The target is a small finger domain from an unclassified Caudoviricetes phage, annotated as transcription initiation factor IIE alpha. The binder is an antibody Fv.

Target sequence: MAIKIIKPGKTPDTMKRFECACCGCVFEGEREDYRIIYDTATVFAVAMRCPTCGARCYRYETKTRR

Starting Fv: VH: QVQLQESGPGLVKPSETLSLTCTVSGGSTLLLLLHLGWIRQPPGKGLEWIGSILVFGNTEYNPSLKSRVTISVDTSKNQFSLKMNSMTAADTAVYYCARKGLTLTEGGYYTIRNDFDYWGQGTLVTVSS VL: QSALTQPPSVSGAPGQRVAISCTGSSADIGGLHRVHWYQQLPRTAPKLLIYGNNKRPSGVPDRFSGSQSGTSASLVITGLQPEDEADYFCQSAGGDFNELVFGTGTKVTVL

Structure prediction before any mutation:
Amino acid sequence: MAIKIIKPGKTPDTMKRFECACCGCVFEGEREDYRIIYDTATVFAVAMRCPTCGARCYRYETKTRR
Amino acid sequence: QVQLQESGPGLVKPSETLSLTCTVSGGSTLLLLLHLGWIRQPPGKGLEWIGSILVFGNTEYNPSLKSRVTISVDTSKNQFSLKMNSMTAADTAVYYCARKGLTLTEGGYYTIRNDFDYWGQGTLVTVSS
Amino acid sequence: QSALTQPPSVSGAPGQRVAISCTGSSADIGGLHRVHWYQQLPRTAPKLLIYGNNKRPSGVPDRFSGSQSGTSASLVITGLQPEDEADYFCQSAGGDFNELVFGTGTKVTVL
């Protein structure tokens, strides 16, 4: 019995933009490119190495809760 | 407004371990966004970066000091700590804690900068017998 | 210890222009990274004056400006005021891109 998709689901957008604090490079990474530092109830933080200079770049998102 | 206050002994004997604490107060709960550095300045001399820490233990150290420095955070006390082993007279300095700048982007996320946009008052540590 | 090189001192009369250079060593720098500048008044903590080469934090007068080219950066003070007499430090990344390094410091004297 084959699985039939009736309505396709949505894939979360995992692309993240970074700006290198060392050299100013602006770049984007997908989930496989960046590392999650922490994912709490209030803060999501990721890091990735700059493709230009190799410095570790951080990106923080605050979470809104109901 | 976030406030930073260094505390610890003003006098340390040679070969002993320095322990300093930076207490974070004020502000609305963004401790998890805080990226803190320790910087020192010998009297009459320049500034030396010791190391930096992000909450939950990502640390970077000055390579010349790395073998004897540990930086840590205690989130339950809003405190960052510096531990430096094997102190000598050359380690006599004012020790500062400072936070890295934080930019809220148009996309609604924050980036950490490499400048230090707010500094504690500093605490003098003298290494003497 | 790696450090960025600055002149030990510069001076100018009130109203004049002074410039402070900040250079990386050729052994440690394939290019100077984003440069930040600090003012340190006597017996006080350093204060951020310029970040990201040329950006002024809120409250810093526009007579302070920064620039970067190649392995060198410059802080310029125009319309020099007596209260600008202080030590000035640059800061950037070192040879290890995650290492942060300060300049040797420049004393500005207002004549």

The site is mostly beta strand, with exposed tyrosines (Tyr38, Tyr58, Tyr60), nearby arginines, and loops carrying Cys22 and Cys53. At the start, the heavy chain covers the tyrosines and the light chain reaches the cysteines. Antibody residues are marked H: or L: and numbered sequentially along each chain, while unprefixed residues belong to the target.

All structures and binding outcomes here are computational estimates, and none has been measured. Each mutant is built on and compared with the parent, the best design up to that point.

## Mutant 1

H:Leu33→Phe, in CDR-H1, leaves predicted binding about the same. Leucine lies against Tyr60, and the larger ring keeps that contact while reaching Thr62. Since H:Tyr110 lets go of Thr62, this may simply be a trade. The parent stays.

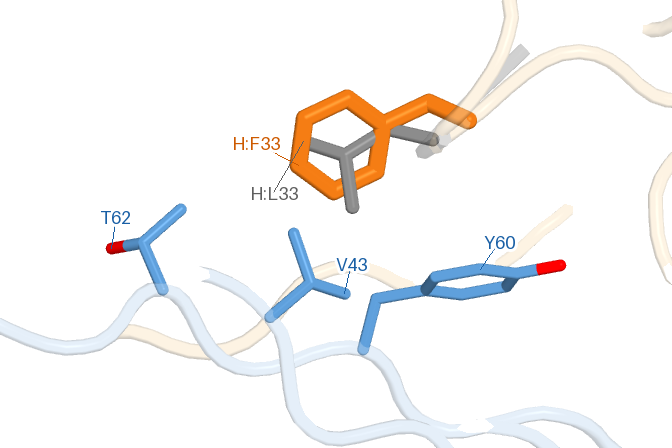
H:Leu33→Phe near Val43, Tyr60 and Thr62, with the old side chain gray, the new one orange and target residues blue. Here and below, any dashes link polar atoms that lie close in one sampled model; only those that persist from model to model count as bonds in the text.

## Mutant 2

L:Ala93→Met, in CDR-L3, scores level with the parent. Alanine only grazes Cys22, whereas methionine is long enough to rest against it. The added nonpolar contact brings no evident benefit, and the mutation is dropped.

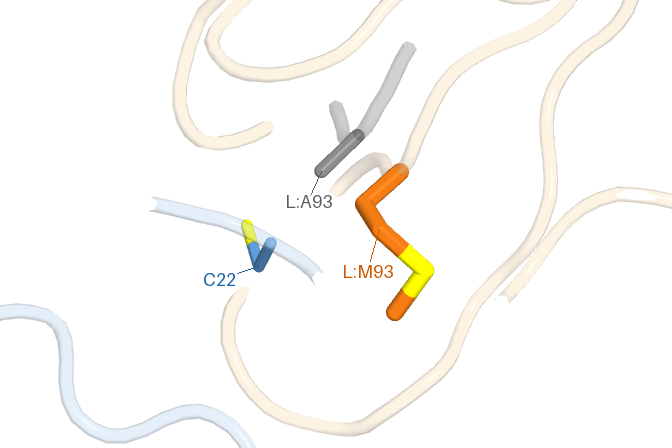
L:Ala93→Met beside Cys22.

## Mutant 3

With H:Asn58→Pro in CDR-H2, predicted binding is again essentially unchanged. Asparagine brushes Arg35 and Tyr58, while proline sits against Arg56 and Tyr58. The loop appears to tolerate the rigid ring without profiting from it, so asparagine remains.

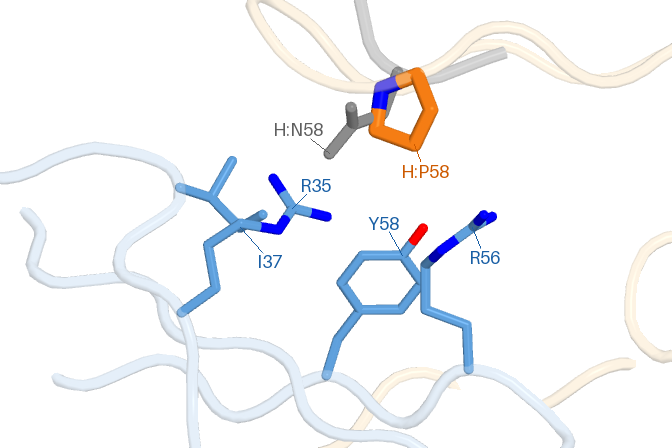
H:Asn58→Pro with Arg35, Ile37, Arg56 and Tyr58.

## Mutant 4

H:Leu33→Gln is a better predicted binder and becomes the parent. Glutamine hardly touches Tyr60, where leucine made direct contact, but its neighbours move in. H:His35 now packs against Tyr60 and hydrogen bonds to it, and H:Leu102 joins the packing. Meanwhile, packing is lost between H:Leu32 and Tyr38, H:Leu54 and Tyr60, and H:Tyr110 and Thr62.

Leucine and phenylalanine both lean on Tyr60, so the gain plausibly comes from leaving that ring to better-suited partners.

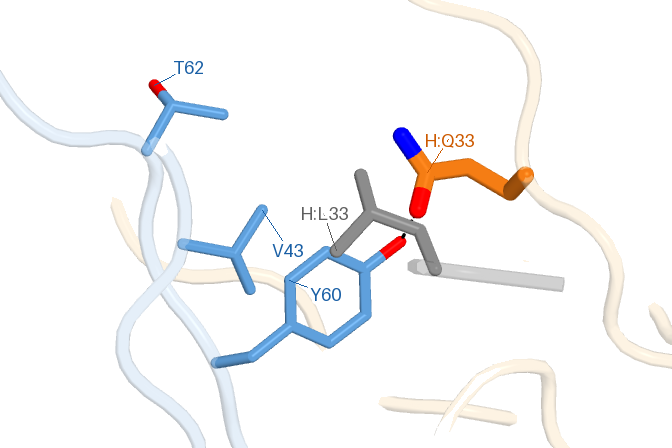
H:Leu33→Gln near Val43, Tyr60 and Thr62.

## Mutant 5

Combining H:Phe56→Gln in CDR-H2 with H:Thr111→Asn in CDR-H3 makes predicted binding far weaker. Phenylalanine spans a hydrophobic patch formed by Tyr38, Val43, Ala45 and Tyr60, of which glutamine keeps only Tyr38. H:Leu31 picks up Val43, but H:Leu102 loses Tyr60. At H:111, both side chains merely skim Glu19 and Tyr58.

The uncovered patch is the likelier cause, though this pair alone cannot separate the mutations. Neither is kept.

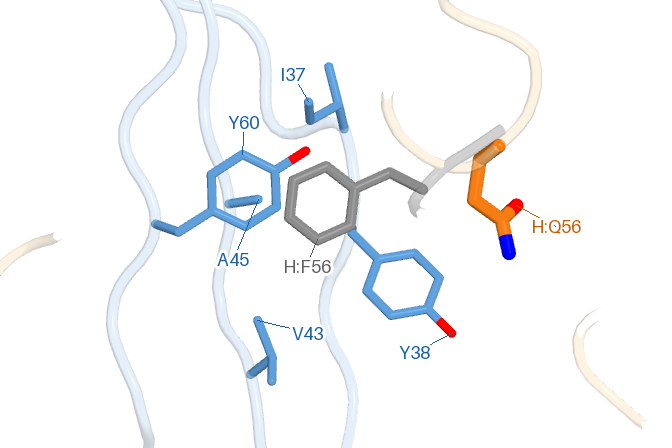
H:Phe56→Gln among Ile37, Tyr38, Val43, Ala45 and Tyr60.

## Mutant 6

H:Tyr109→Arg, in CDR-H3, scores far below the parent and is discarded. Tyrosine lies against Arg17 and Arg59 and hydrogen bonds to Glu19, a natural job for an aromatic ring with a polar tip. The mutant cannot be placed on the target with confidence, so its contacts are unknown. A positive charge beside those arginines may be repelled, on top of the loss of the ring.

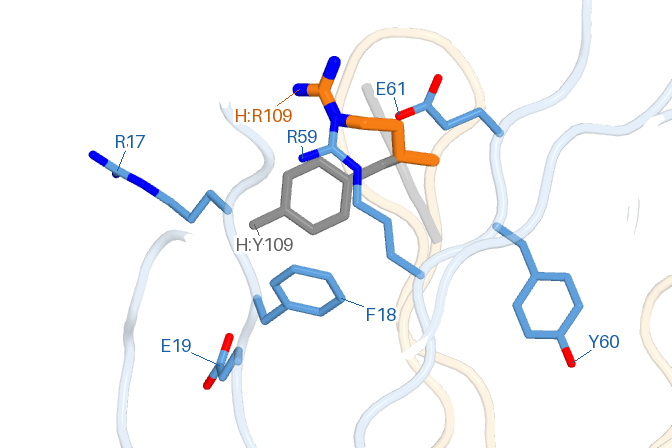
H:Tyr109→Arg with Arg17, Glu19, Arg59 and neighbouring target residues.

## Mutant 7

On its own, H:Thr111→Asn makes no real difference to predicted binding and is not retained. Like threonine, asparagine stays at the fringe of Glu19 and Tyr58, and it also brushes Arg59. This points to H:Phe56→Gln as the main source of the drop in mutant 5.

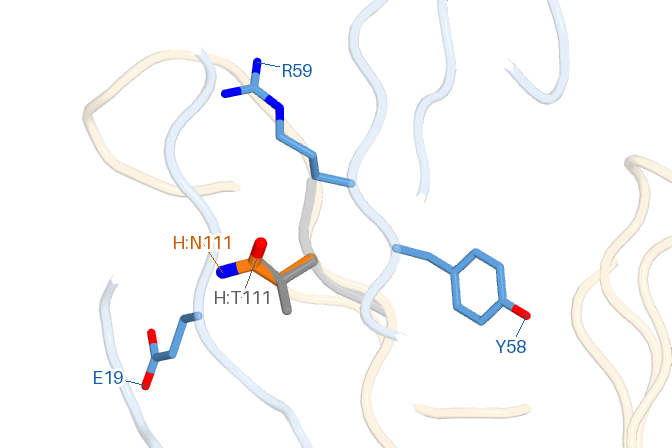
H:Thr111→Asn near Glu19, Tyr58 and Arg59.

## Mutant 8

H:Asn58→Asp is a poorer predicted binder, so the parent stands. Asparagine in this parent packs against Tyr58. Aspartate replaces that with a hydrogen bond to Tyr58 and salt bridges to Arg35 and Arg56.

These contacts look favorable and do not explain the result. One possibility is that the short carboxylate pays more for shedding water than it recovers in this geometry.

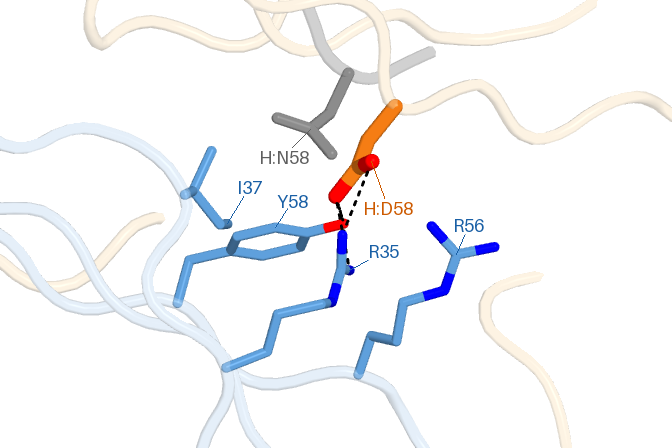
H:Asn58→Asp with Arg35, Ile37, Arg56 and Tyr58.

## Mutant 9

Predicted binding is stronger with H:Asn58→Glu, which is carried forward. Glutamate keeps asparagine's packing on Tyr58, extends it to Ile37 and forms a salt bridge with Arg35. Nearby, H:Glu60 gains a hydrogen bond to Tyr58.

Aspartate has the same charge, so charge alone cannot account for this. The extra methylene probably lets the side chain lie along the nonpolar surface while its tip reaches the arginine.

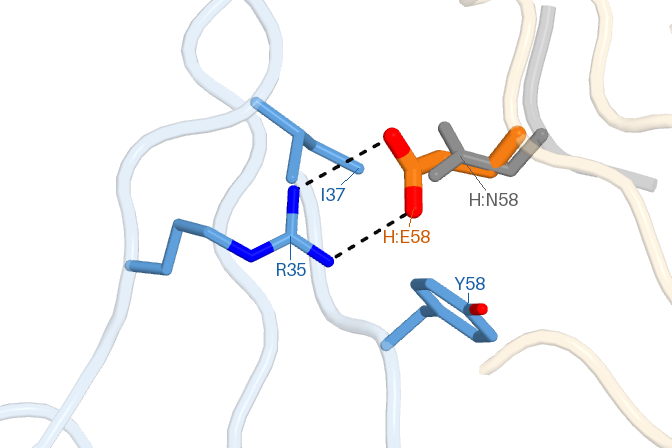
H:Asn58→Glu with Arg35, Ile37 and Tyr58.

## Mutant 10

L:Leu32→Val, in CDR-L1, scores about the same as the parent. Leucine has only glancing contact with Cys22, Cys23 and Thr52. Valine settles against Cys23 and makes a backbone-to-backbone hydrogen bond with it, but the closer fit yields no clear advantage and is not adopted.

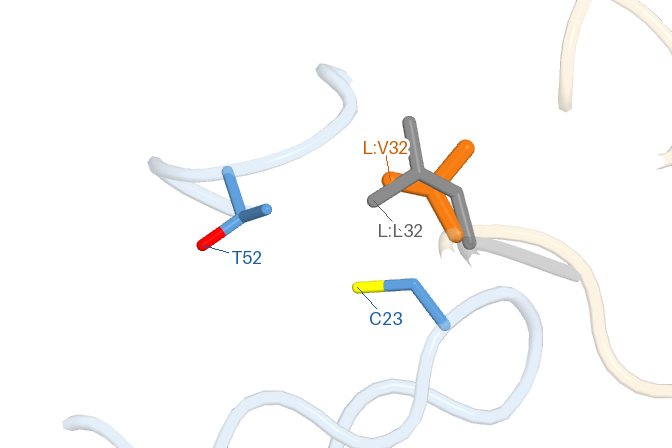
L:Leu32→Val near Cys23 and Thr52.

## Mutant 11

H:Glu60→Tyr, in CDR-H2, weakens predicted binding. Glutamate pairs with Arg56 and hydrogen bonds to Tyr58. Tyrosine keeps a hydrogen bond to Tyr58 and packs against it, but cannot supply the salt bridge. H:Glu58 takes up Arg56 while leaving Ile37, and H:Leu32 loses a backbone hydrogen bond to Tyr60.

The arginines seem better served when each has its own acidic partner, and H:Glu60 stays.

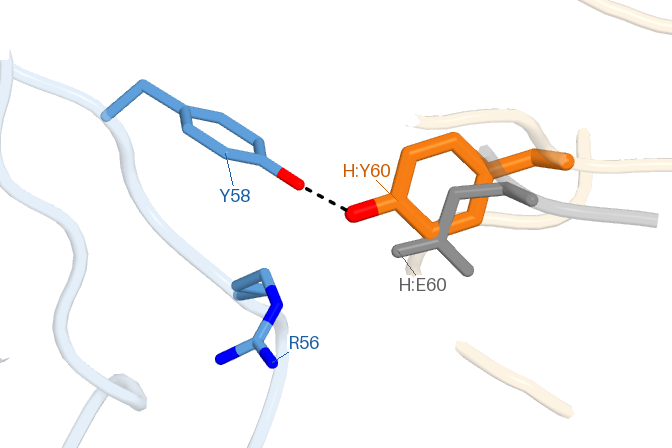
H:Glu60→Tyr beside Arg56 and Tyr58.

## Mutant 12

H:Ile112→Leu, in CDR-H3, scores below the parent and is set aside. Isoleucine touches both Tyr58 and Tyr60, whereas leucine reaches only Tyr58. H:Glu58 gains a hydrogen bond to Tyr58 but loses Ile37, H:Phe56 loses Val43, and the H:Leu32 backbone bond to Tyr60 disappears.

The two side chains are isomers, which suggests that the position of the branch matters for fitting both rings.

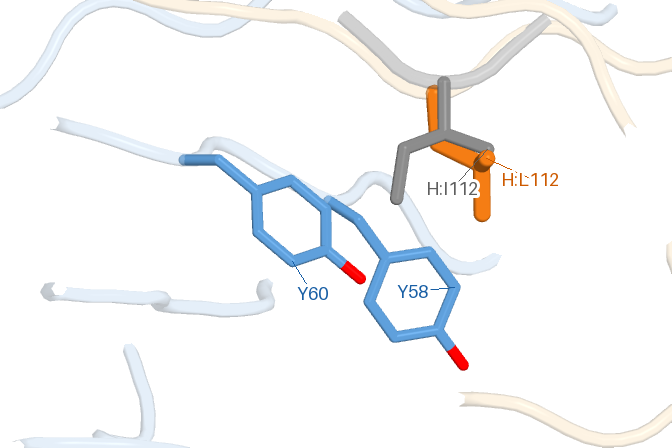
H:Ile112→Leu against Tyr58 and Tyr60.

## Mutant 13

H:Glu58→Arg gives a poorer predicted binder, so glutamate is retained. Arginine packs against Arg56 and Tyr58 and hydrogen bonds to the latter, but gives up the Arg35 salt bridge and the Ile37 contact. Hydrogen bonds also vanish from H:Leu32 and H:His35 to Tyr60, and from H:Glu60 to Tyr58. Placing a positive charge close to Arg56 probably unsettles this region.

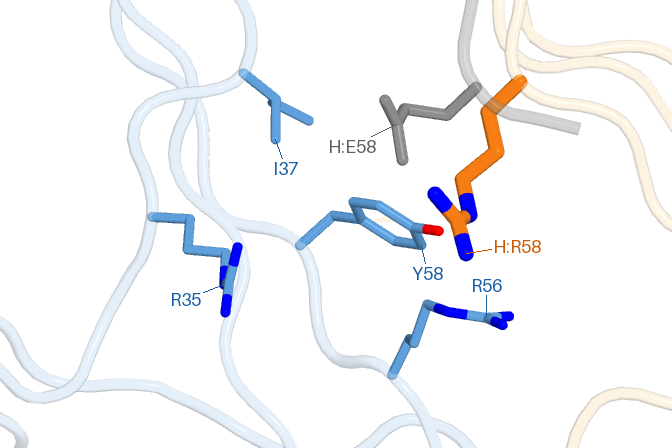
H:Glu58→Arg with Arg35, Ile37, Arg56 and Tyr58.

## Mutant 14

Together, H:Phe56→His and L:Asn98→Tyr in CDR-L3 lower predicted binding, and both are dropped. Histidine keeps Ile37 and Tyr38, adds Tyr58 and hydrogen bonds to Tyr60, but leaves Val43 and Ala45. The new tyrosine preserves asparagine's packing and backbone bond at Arg56, adds hydrogen bonds to Arg49 and Arg56, and loses Ala55.

Elsewhere, H:Leu31 reaches Val43, and H:Glu58 switches from Arg35 to Arg56 and bonds to Tyr58. H:Leu32 and H:His35 lose their bonds to Tyr60. Poorer coverage of the hydrophobic patch would fit mutant 5, but neither mutation is tested alone.

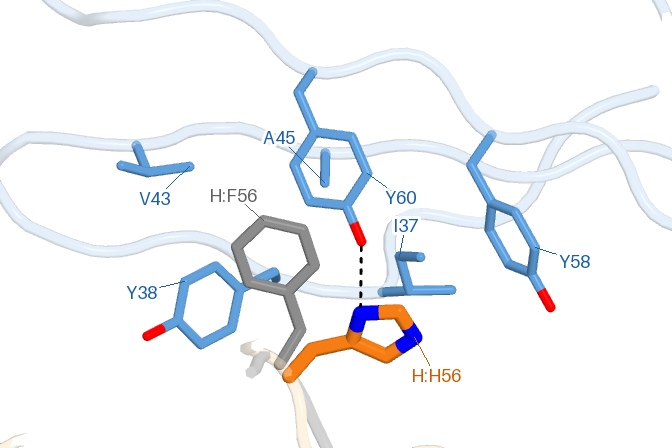
H:Phe56→His among Ile37, Tyr38, Val43, Ala45, Tyr58 and Tyr60.

## Mutant 15

L:Leu32→Glu has no appreciable effect on predicted binding and is not kept. Glutamate skims Cys22 and Cys23 much as leucine does, without finding a charged partner, and L:Asn98 slips off Ala55. With leucine, valine and glutamate all comparable, this position looks permissive.

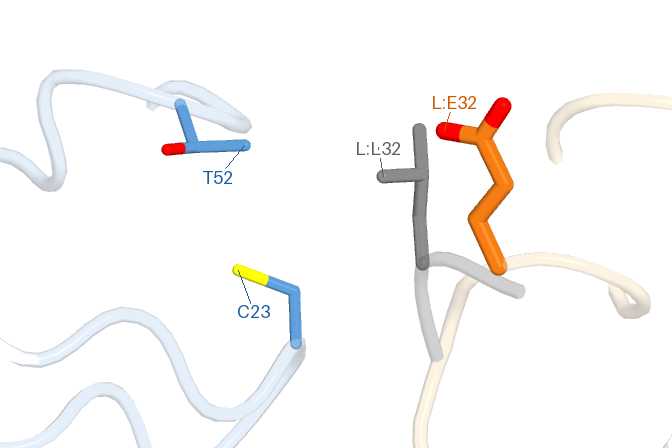
L:Leu32→Glu near Cys23 and Thr52.

## Mutant 16

L:Phe97→Val, in CDR-L3, scores above the parent and replaces it. Phenylalanine contacts Cys22, Cys53 and Ala55, while valine in this model holds only Ala55. L:Arg34 gains a salt bridge to Glu19, although H:Glu60 loses its bond to Tyr58 and L:Asn98 loses Ala55.

The local contacts do not explain the gain. Removing the bulky ring may let the light chain seat more comfortably against the cysteine loops.

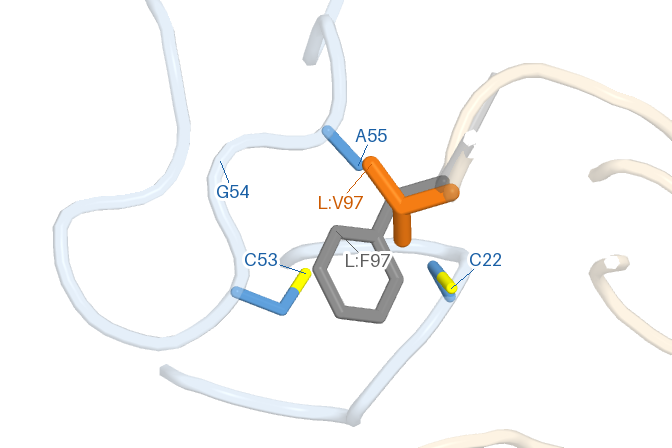
L:Phe97→Val with Cys22, Cys53, Gly54 and Ala55.

## Mutant 17

H:Leu34→Tyr in CDR-H1, paired with L:Arg34→Tyr in CDR-L1, strengthens predicted binding, and both are kept. H:34 has no consistent target contact before or after. At L:34, tyrosine gives up arginine's salt bridge to Glu19, preserves the backbone hydrogen bond with Cys22, and spreads its packing from Cys22 to Ala21, Cys23 and Gly24.

A flat ring suits this run of small residues and offers a plausible explanation. However, H:Tyr34 could act indirectly by shaping the heavy chain, so the credit cannot be divided.

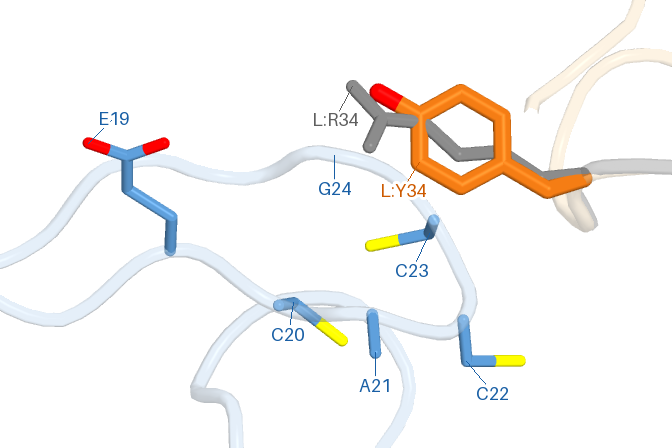
L:Arg34→Tyr with the target segment from Glu19 to Gly24.

## The best design

Mutant 17 is the best overall, a far better predicted binder than the starting Fv, with a confidently modelled interface. It carries H:Leu33→Gln, H:Leu34→Tyr, H:Asn58→Glu, L:Arg34→Tyr and L:Phe97→Val.

Final Fv: VH: QVQLQESGPGLVKPSETLSLTCTVSGGSTLLLQYHLGWIRQPPGKGLEWIGSILVFGETEYNPSLKSRVTISVDTSKNQFSLKMNSMTAADTAVYYCARKGLTLTEGGYYTIRNDFDYWGQGTLVTVSS VL: QSALTQPPSVSGAPGQRVAISCTGSSADIGGLHYVHWYQQLPRTAPKLLIYGNNKRPSGVPDRFSGSQSGTSASLVITGLQPEDEADYFCQSAGGDVNELVFGTGTKVTVL

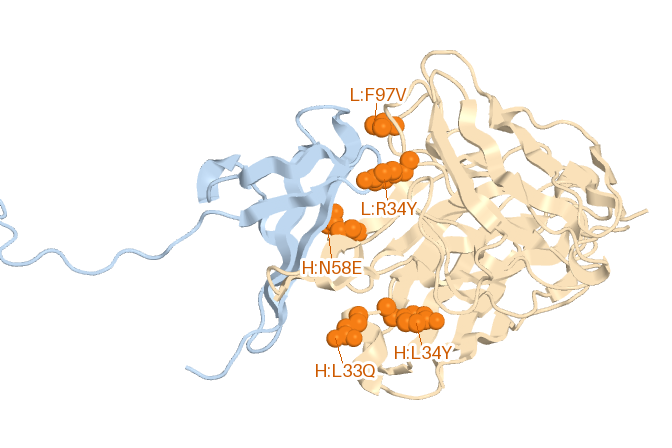
The final complex, with the target pale blue, the binder pale orange and side chains that differ from the start as orange spheres.

## What this target wants

The predictions favor close nonpolar packing around Tyr58 and Tyr60. H:Ile112 bridges the rings, H:Leu54 and H:Leu102 flank them, and H:His35 and the H:Tyr110 backbone hydrogen bond to Tyr60. Glutamine at H:33 appears to leave room for this arrangement. The adjoining patch of Ile37, Tyr38, Val43 and Ala45 seems best covered by a hydrophobic ring, H:Phe56.

For the arginines, the models prefer glutamate at H:58 facing Arg35, glutamate at H:60 facing Arg56, and tyrosine at H:109 against Arg17 and Arg59. At the cysteine loops, the favored design has compact L:Val97, which in the final model touches Cys22 and Cys53 through Ala55, alongside L:Tyr34 lying over Ala21 through Gly24.

The predictions argue against arginine at H:58 or H:109, shortening H:58 to aspartate, replacing the H:60 acid with tyrosine, leucine at H:112 and, probably, polar side chains at H:56. The substitutions tried at L:32, L:93 and H:111 matter little. Extra hydrogen bonds or salt bridges are no guarantee of stronger predicted binding here, and they seem most useful when the packing around the tyrosines is preserved.